Target: ribonuclease P protein component, from the Nitrospinae/Tectomicrobia group.

Target sequence: MRIRRGAEFALVLRKGRKRGNPLFTLHILRTEGAAVRLGVIASRGAGGAVQRNRAKRLLREAFRRLRPGLPPGLDMVAVAKRPLAEAGLSDVEGALRDALDRSGR

Starting nanobody (VHH), numbered sequentially along the chain: QVQLQESGGGLVQPGGSLRLSCAASGFDSRLKWESWVRQAPGEGREWVSTILTDSGGAYYADSVEGRFTIARDNVKNTLYLLMDSLKSDDTAVYYCARSPTPNAFGYDAYWGQGTQVTVSS

Co-folded model of the target and the binder:
Amino acid sequence: MRIRRGAEFALVLRKGRKRGNPLFTLHILRTEGAAVRLGVIASRGAGGAVQRNRAKRLLREAFRRLRPGLPPGLDMVAVAKRPLAEAGLSDVEGALRDALDRSGR
Amino acid sequence: QVQLQESGGGLVQPGGSLRLSCAASGFDSRLKWESWVRQAPGEGREWVSTILTDSGGAYYADSVEGRFTIARDNVKNTLYLLMDSLKSDDTAVYYCARSPTPNAFGYDAYWGQGTQVTVSS
Repeated sequence: MRIRRGAEFALVLRKGRKRGNPLFTLHILRTEGAAVRLGVIASRGAGGAVQRNRAKRLLREAFRRLRPGLPPGLDMVAVAKRPLAEAGLSDVEGALRDALDRSGR
Repeated sequence: QVQLQESGGGLVQPGGSLRLSCAASGFDSRLKWESWVRQAPGEGREWVSTILTDSGGAYYADSVEGRFTIARDNVKNTLYLLMDSLKSDDTAVYYCARSPTPNAFGYDAYWGQGTQVTVSS
């Protein structure tokens, strides 16, 4: 489930809780609906086109693996950092799980 | 069996500087993510900075970027955090951590005992 509209991205970035790590920054916003959605931002700071596409793929796959265990009503934006494209999927999944665990604590 | 020991904390005035050290005993090539994490009174733990042993790439939380510098001395197996332009919001116990993953809070991470930094006029 993806965030697709610029206004929705901006809302999460502006109002969401922020959790940093070396691979990405996660912004997390609780919403009233049932959906659990992820938007991914990978700018030139995250690498060239190949690296940015890989970063997006890794974050989306990690999210897909974690989504069944998440509570409803979450809009999230992950802002990729340079090391992400060189990371393994398990590293990205672990970092995403930790960011989500810390958001409710 | 890596053991970590922080040092260099103390009391400093706003605008002052400190250098934290984290000496490590033992070696584990899997622990390539070396981080500083801090915990302010009554708060959860906050990631501060990370350096990657294989590339030397350094990463910072937005709140400290431009003021803090992470570095390591491979010969002494020691991690440093140079803190400049300190603010009262930087008051916390600072921990170093080593991890096989970018998650300093993961089950596989090794942590030191912490060193207190207090920024007060």

Every structure and binding outcome here comes from computation rather than from experiment.

## Mutant 1: position 103

If I had to sum up the predicted effect of N to E at position 103 in a word, it'd be worse. In the starting design, which is the first reference, N103 sits in the binder's CDR3 loop and only grazes G94 and D98 on a target helix. With glutamate there, the binder cannot be placed with confidence. A negative charge so near the target's D98 is a plausible cause.

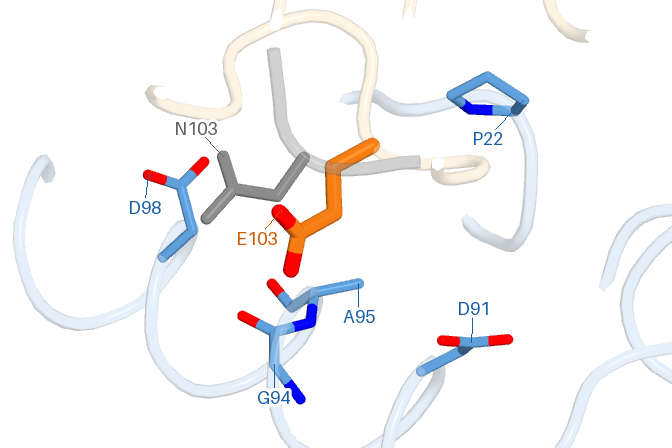
N to E at binder position 103, with the old side chain in gray, the new one in orange, and target residues P22, D91, G94, A95 and D98 in blue. Here and below, any dashes link polar atoms that lie close in one sampled model; some don't hold up in repeat predictions, and the text doesn't count them.

## Mutant 2: position 103

On the matter of N to D at position 103, predicted binding suffers. The light touch on target G94 and D98 again gives way to an uncertain pose. Aspartate is nearly the same size as asparagine, so charge looks more to blame than length, especially on a target helix that carries both D91 and D98. The reference stays.

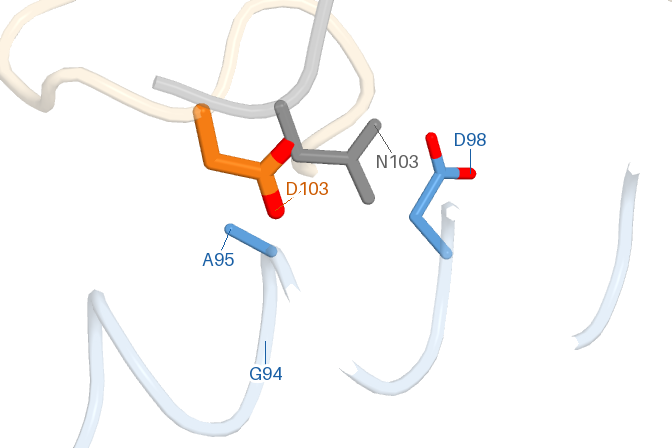
N to D at binder position 103, beside target G94, A95 and D98.

## Mutant 3: position 99

For the mutant with S to T at position 99, we'd expect binding on par with the reference's. The binder's S99, in CDR3, has no lasting contact with the target, and threonine keeps its hydroxyl while adding a methyl group. The mutant's pose is uncertain, so the tie says little about how threonine fits. The swap is not kept.

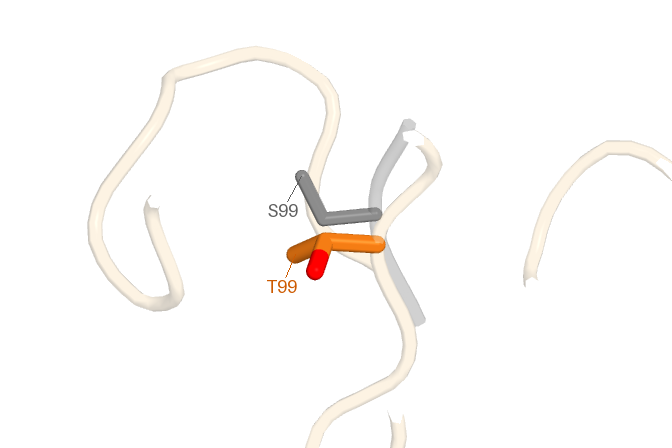
S to T at binder position 99, with no target residue near enough to draw.

## Mutant 4: position 102

Computationally, the binder carrying P to Y at position 102 binds less well than the reference. P102 in CDR3 rests against the target's L23 and D91, whereas the tyrosine mutant finds no reliable placement. Proline is compact and restricts the backbone, so a large aromatic replacement may crowd the site, loosen the loop, or both. Proline stays.

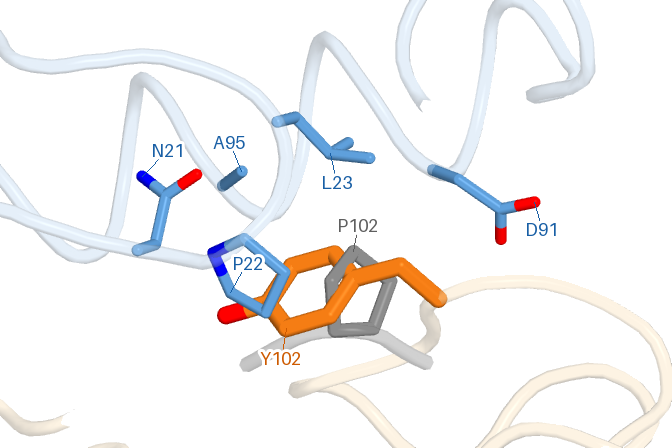
P to Y at binder position 102, among target N21, P22, L23, D91 and A95.

## Mutant 5: position 30

Following R to S at position 30, modelled binding to the target is reduced. R30 in the binder's CDR1 makes no consistent target contact, yet the serine mutant lacks a dependable pose. The contacts do not explain this result, and the swap is dropped.

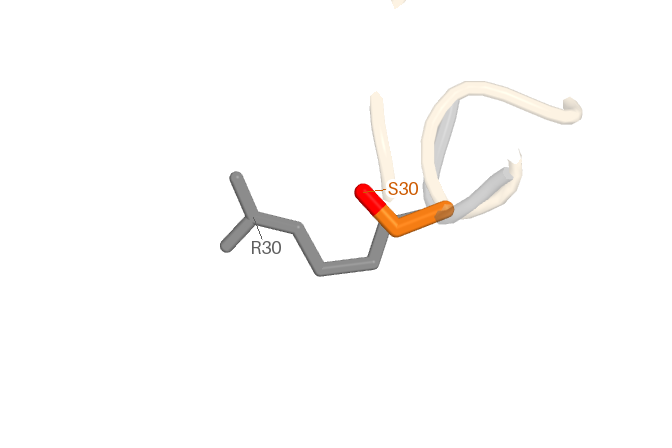
R to S at binder position 30, with the mutant laid onto the earlier design's pose and no target residue close enough to show.

## Mutant 6: position 103

Basically, N to Y at position 103 pushes predicted binding upward. Where asparagine only brushes target G94 and D98, tyrosine lies against G94 and A95. Glycine has no side chain and alanine only a methyl group, so this stretch of helix probably offers a shallow surface that a flat ring can cover. Tyrosine also avoids the negative charge of glutamate and aspartate. This mutant becomes the reference.

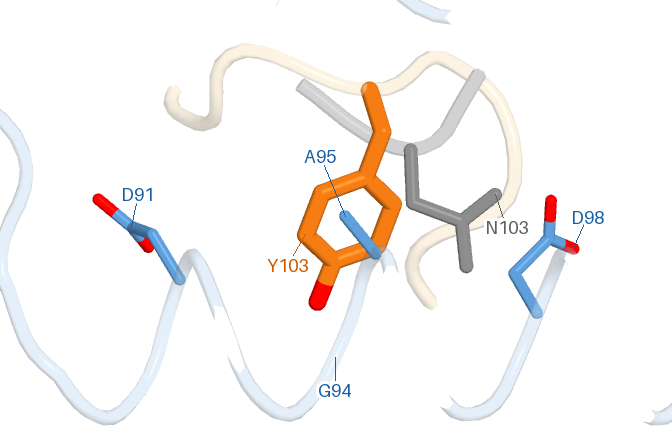
N to Y at binder position 103, alongside target D91, G94, A95 and D98.

## Mutant 7: position 106

In a word, the prediction for G to S at position 106 is better. The CDR3 glycine has no stable target contact, and serine itself only skims target D91. More changes around it: binder W33 gains contact with target E86, binder T101 forms a hydrogen bond to target D91, and binder P102 reaches target P83. Meanwhile, binder F105 loses its contact with target D98.

Serine allows fewer backbone conformations than glycine, so the benefit may come from settling the loop into a shape that presents its neighbours better. S106 joins Y103 in the reference.

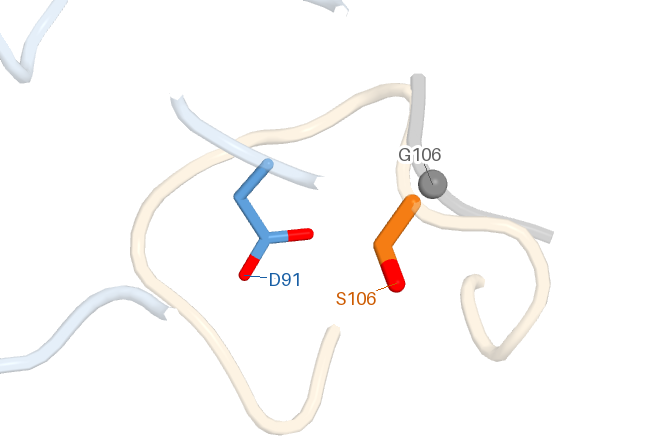
G to S at binder position 106 near target D91, with the old binder laid onto the new pose.

## Mutant 8: position 103

As for Y to E at position 103, computed binding suffers badly. In the current reference, the tyrosine lies across target D91, G94 and A95, and hydrogen bonds to D98 and to the backbone of G94. The glutamate mutant has no trustworthy pose. It likely pays twice, giving up the ring's broad contact and bringing an acid close to the target's aspartates. Y103 stays.

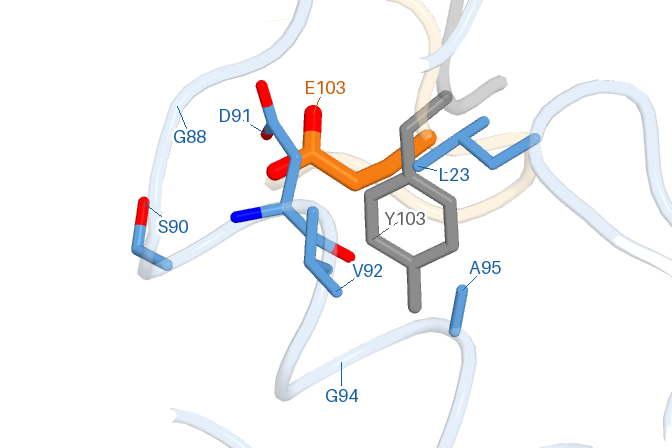
Y to E at binder position 103, with the mutant laid onto the earlier design's pose, near target residues including L23, D91, G94 and A95.

## Mutant 9: position 101

With T to N at position 101, we'd expect binding to be far weaker than the reference's. T101 in CDR3 sits against target D91 and hydrogen bonds to it, while the mutant cannot be positioned reliably. Asparagine can also donate a hydrogen bond, but its donor lies farther from the backbone and it lacks threonine's branch at the beta carbon. The site appears to depend on geometry as well as polarity, and threonine is retained.

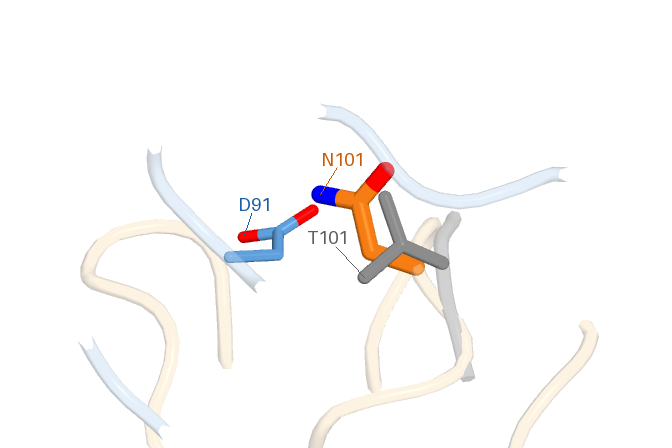
T to N at binder position 101, next to target D91.

## Mutant 10: positions 33 and 101

Computationally, the binder carrying both W to I at position 33 and T to K at position 101 compares very unfavorably with the reference. Before the swaps, W33 in CDR1 covers target P83 and E86, and T101 in CDR3 hydrogen bonds to target D91. Afterwards, no convincing complex emerges.

Lysine might seem a natural partner for aspartate, but it could be too long for the space that threonine fills, and isoleucine offers much less surface than tryptophan. Because the swaps come together, the loss cannot be assigned to either. Neither is kept.

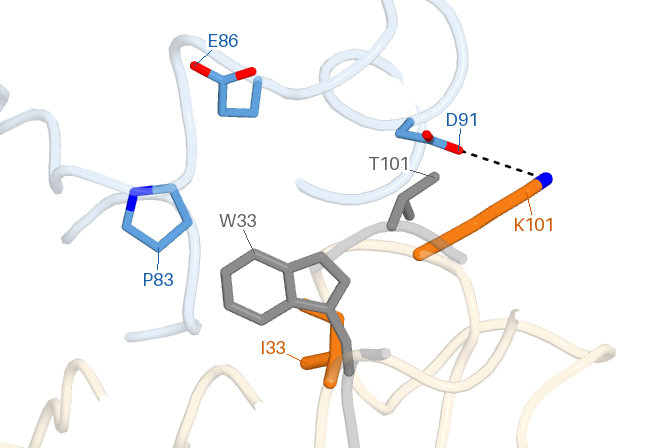
W to I at binder position 33 and T to K at position 101, with target P83, E86 and D91.

## Mutant 11: position 52

Following L to R at position 52, predicted binding is enhanced. The leucine in CDR2 makes no persistent contact with the target. Arginine lies against target E86 and forms a salt bridge with it, and binder Y103 now also presses on target D98. The likely advantage is that a long, positively charged side chain can reach and pair with an acid to which leucine offers little. R52 is carried forward with Y103 and S106.

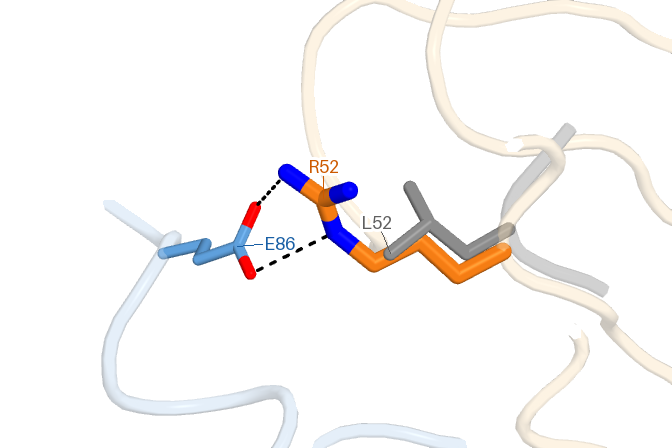
L to R at binder position 52, beside target E86.

## Mutant 12: position 103

Basically, Y to N at position 103 pushes modelled binding sharply downward. Tyrosine spans target D91, G94, A95 and D98, with hydrogen bonds to D98 and the G94 backbone. The restored asparagine keeps only the contact with D91. Since asparagine is neutral, this reversal suggests that avoiding negative charge is not enough, and that tyrosine's ring and reach matter in themselves. The reference is unchanged.

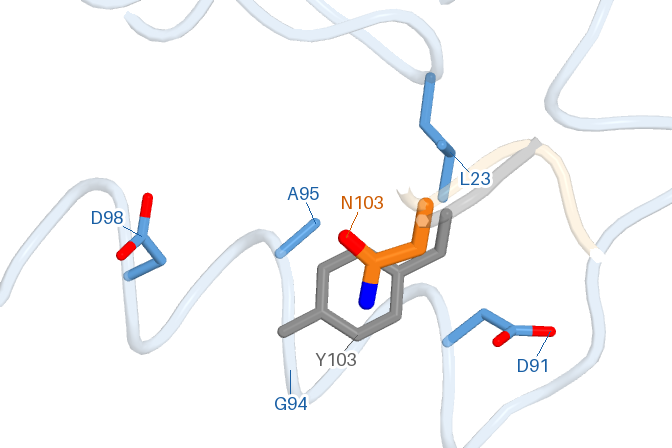
Y to N at binder position 103, with target L23, D91, G94, A95 and D98.

## Mutant 13: positions 54 and 104

If I had to sum up D to S at position 54 together with A to V at position 104, the prediction would be better. Neither binder position, 54 in CDR2 or 104 in CDR3, holds a steady contact with the target before or after, so the contacts leave the gain unexplained. Removing an acid could suit this partly acidic site, and valine could help support the loop, but both ideas are guesses and neither swap is tested alone. Both enter the reference.

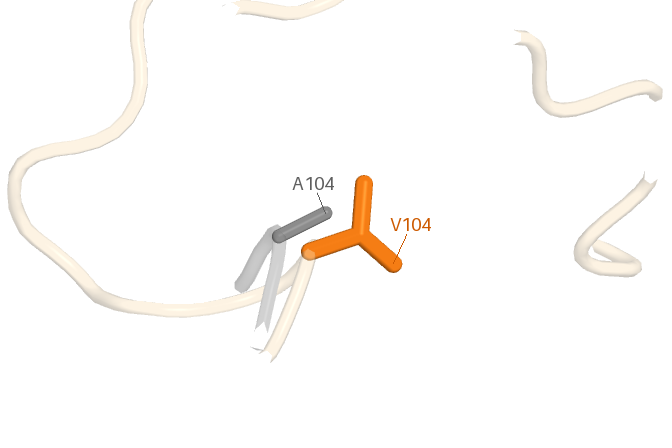
A to V at binder position 104, with no target residue within drawing range.

## Mutant 14: position 102

On the matter of P to I at position 102, predicted binding suffers heavily. By now the binder's proline nestles among target L23, P83, E86 and A87, and with isoleucine the pose becomes doubtful. Isoleucine is also nonpolar, so hydrophobicity alone seems insufficient. Taken with the earlier tyrosine swap, this points to proline's compact shape or its hold on the backbone. P102 remains.

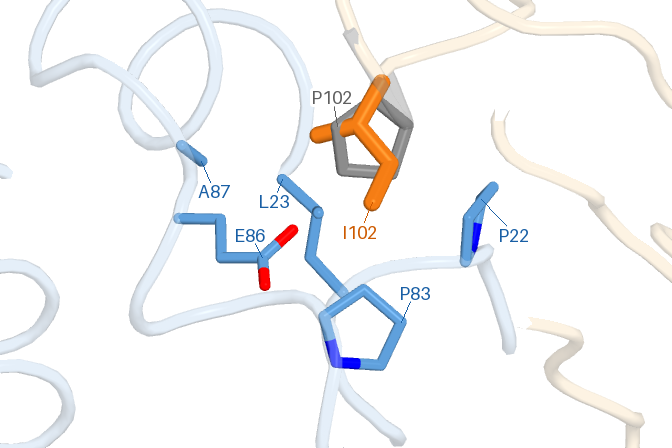
P to I at binder position 102, among target P22, L23, P83, E86 and A87.

## Mutant 15: position 103

For the mutant with Y to D at position 103, we'd expect much weaker binding than the reference's. Tyrosine's packing and hydrogen bonds along the target helix, from D91 to D98, give way to a complex with no well-defined arrangement. Aspartate presumably combines the short reach of asparagine with the unwelcome charge of glutamate. The swap is discarded.

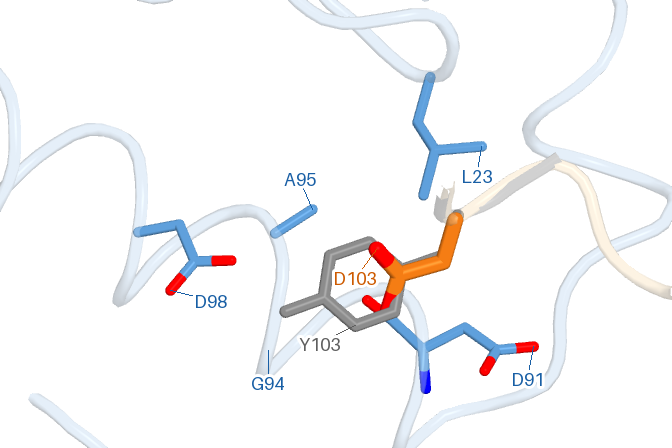
Y to D at binder position 103, near target L23, D91, G94, A95 and D98.

## Mutant 16: position 59

Computationally, the binder carrying Y to L at position 59 binds comparably to the reference. Y59 in CDR2 leans on target P83, and leucine keeps that contact while also meeting target K81. Nonpolar contact with the proline seems to be enough here, with no clear need for a ring or hydroxyl. The added contact brings no evident advantage, and the reference keeps Y59.

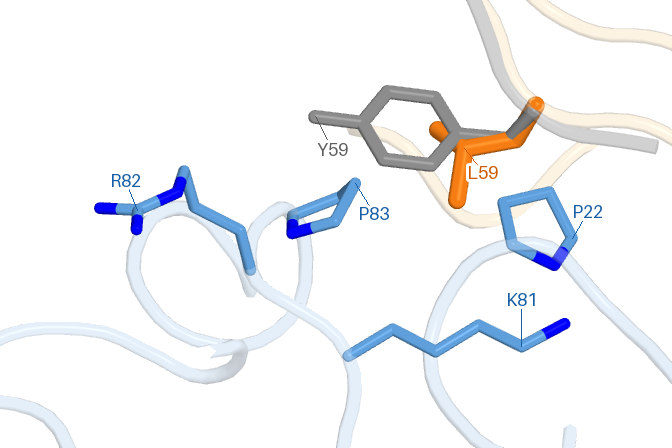
Y to L at binder position 59, with target P22, K81, R82 and P83.

## Mutant 17: position 33

Following W to L at position 33, expected binding is greatly reduced. The binder's tryptophan stretches over target P83 and E86, and the leucine mutant cannot be placed with any certainty. Aromatic faces often pair well with proline rings, and a smaller aliphatic side chain probably cannot cover the same surface. This agrees with the double mutant containing I33, although it does not establish the cause of that loss. W33 stays.

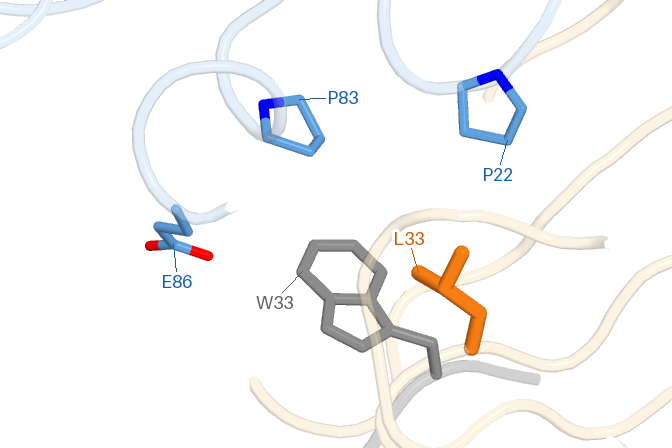
W to L at binder position 33, beside target P22, P83 and E86.

## The resulting design

The best design overall is mutant 13: QVQLQESGGGLVQPGGSLRLSCAASGFDSRLKWESWVRQAPGEGREWVSTIRTSSGGAYYADSVEGRFTIARDNVKNTLYLLMDSLKSDDTAVYYCARSPTPYVFSYDAYWGQGTQVTVSS

It carries L to R at position 52, D to S at position 54, N to Y at position 103, A to V at position 104 and G to S at position 106. Its predicted binding is far better than the starting design's, and its interface is modelled with confidence. Binder F105 is no longer among the steady contacts, and target R102 instead meets the binder's framework residue E46.

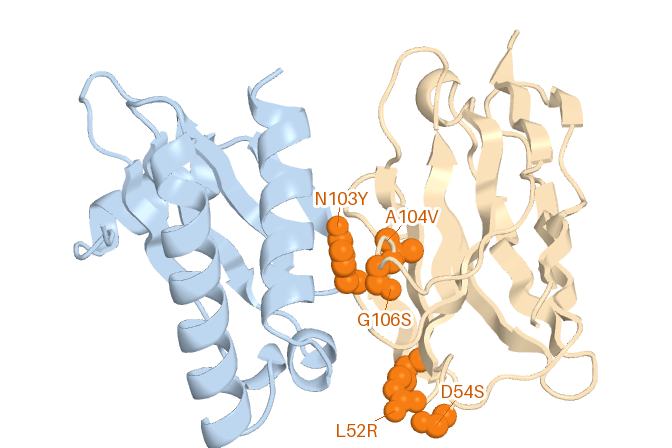
The whole final complex, with the target in pale blue, the binder in pale orange, and the side chains that differ from the start as orange spheres.

## What this target wants

The predictions favor a CDR3 that fits closely against the target surface around D91. At binder position 103 they prefer tyrosine, which covers the small target residues G94 and A95 and hydrogen bonds to D98 and the G94 backbone. At 102 they prefer proline, tucked among target L23, P83, E86 and A87, and at 101 threonine, a short hydrogen bond partner for target D91. Serine is favored over glycine at 106, probably through loop shape, while S54 and V104 are supported only as a pair.

Outside CDR3, they favor a broad tryptophan at binder position 33 over target P83 and E86, and arginine at 52 to pair with that same glutamate. Position 59 accepts tyrosine or leucine. Binder W47 against target G20, N21 and P22, binder T50 against target P22, and the salt bridge from binder D62 to target K18 appear in both the starting and final models, though no swap tests them.

The predictions argue against an acid or asparagine at binder position 103, tyrosine or isoleucine at 102, asparagine at 101 and leucine at 33. They also disfavor serine in place of the binder's R30, so a residue without a steady target contact is not necessarily free to change.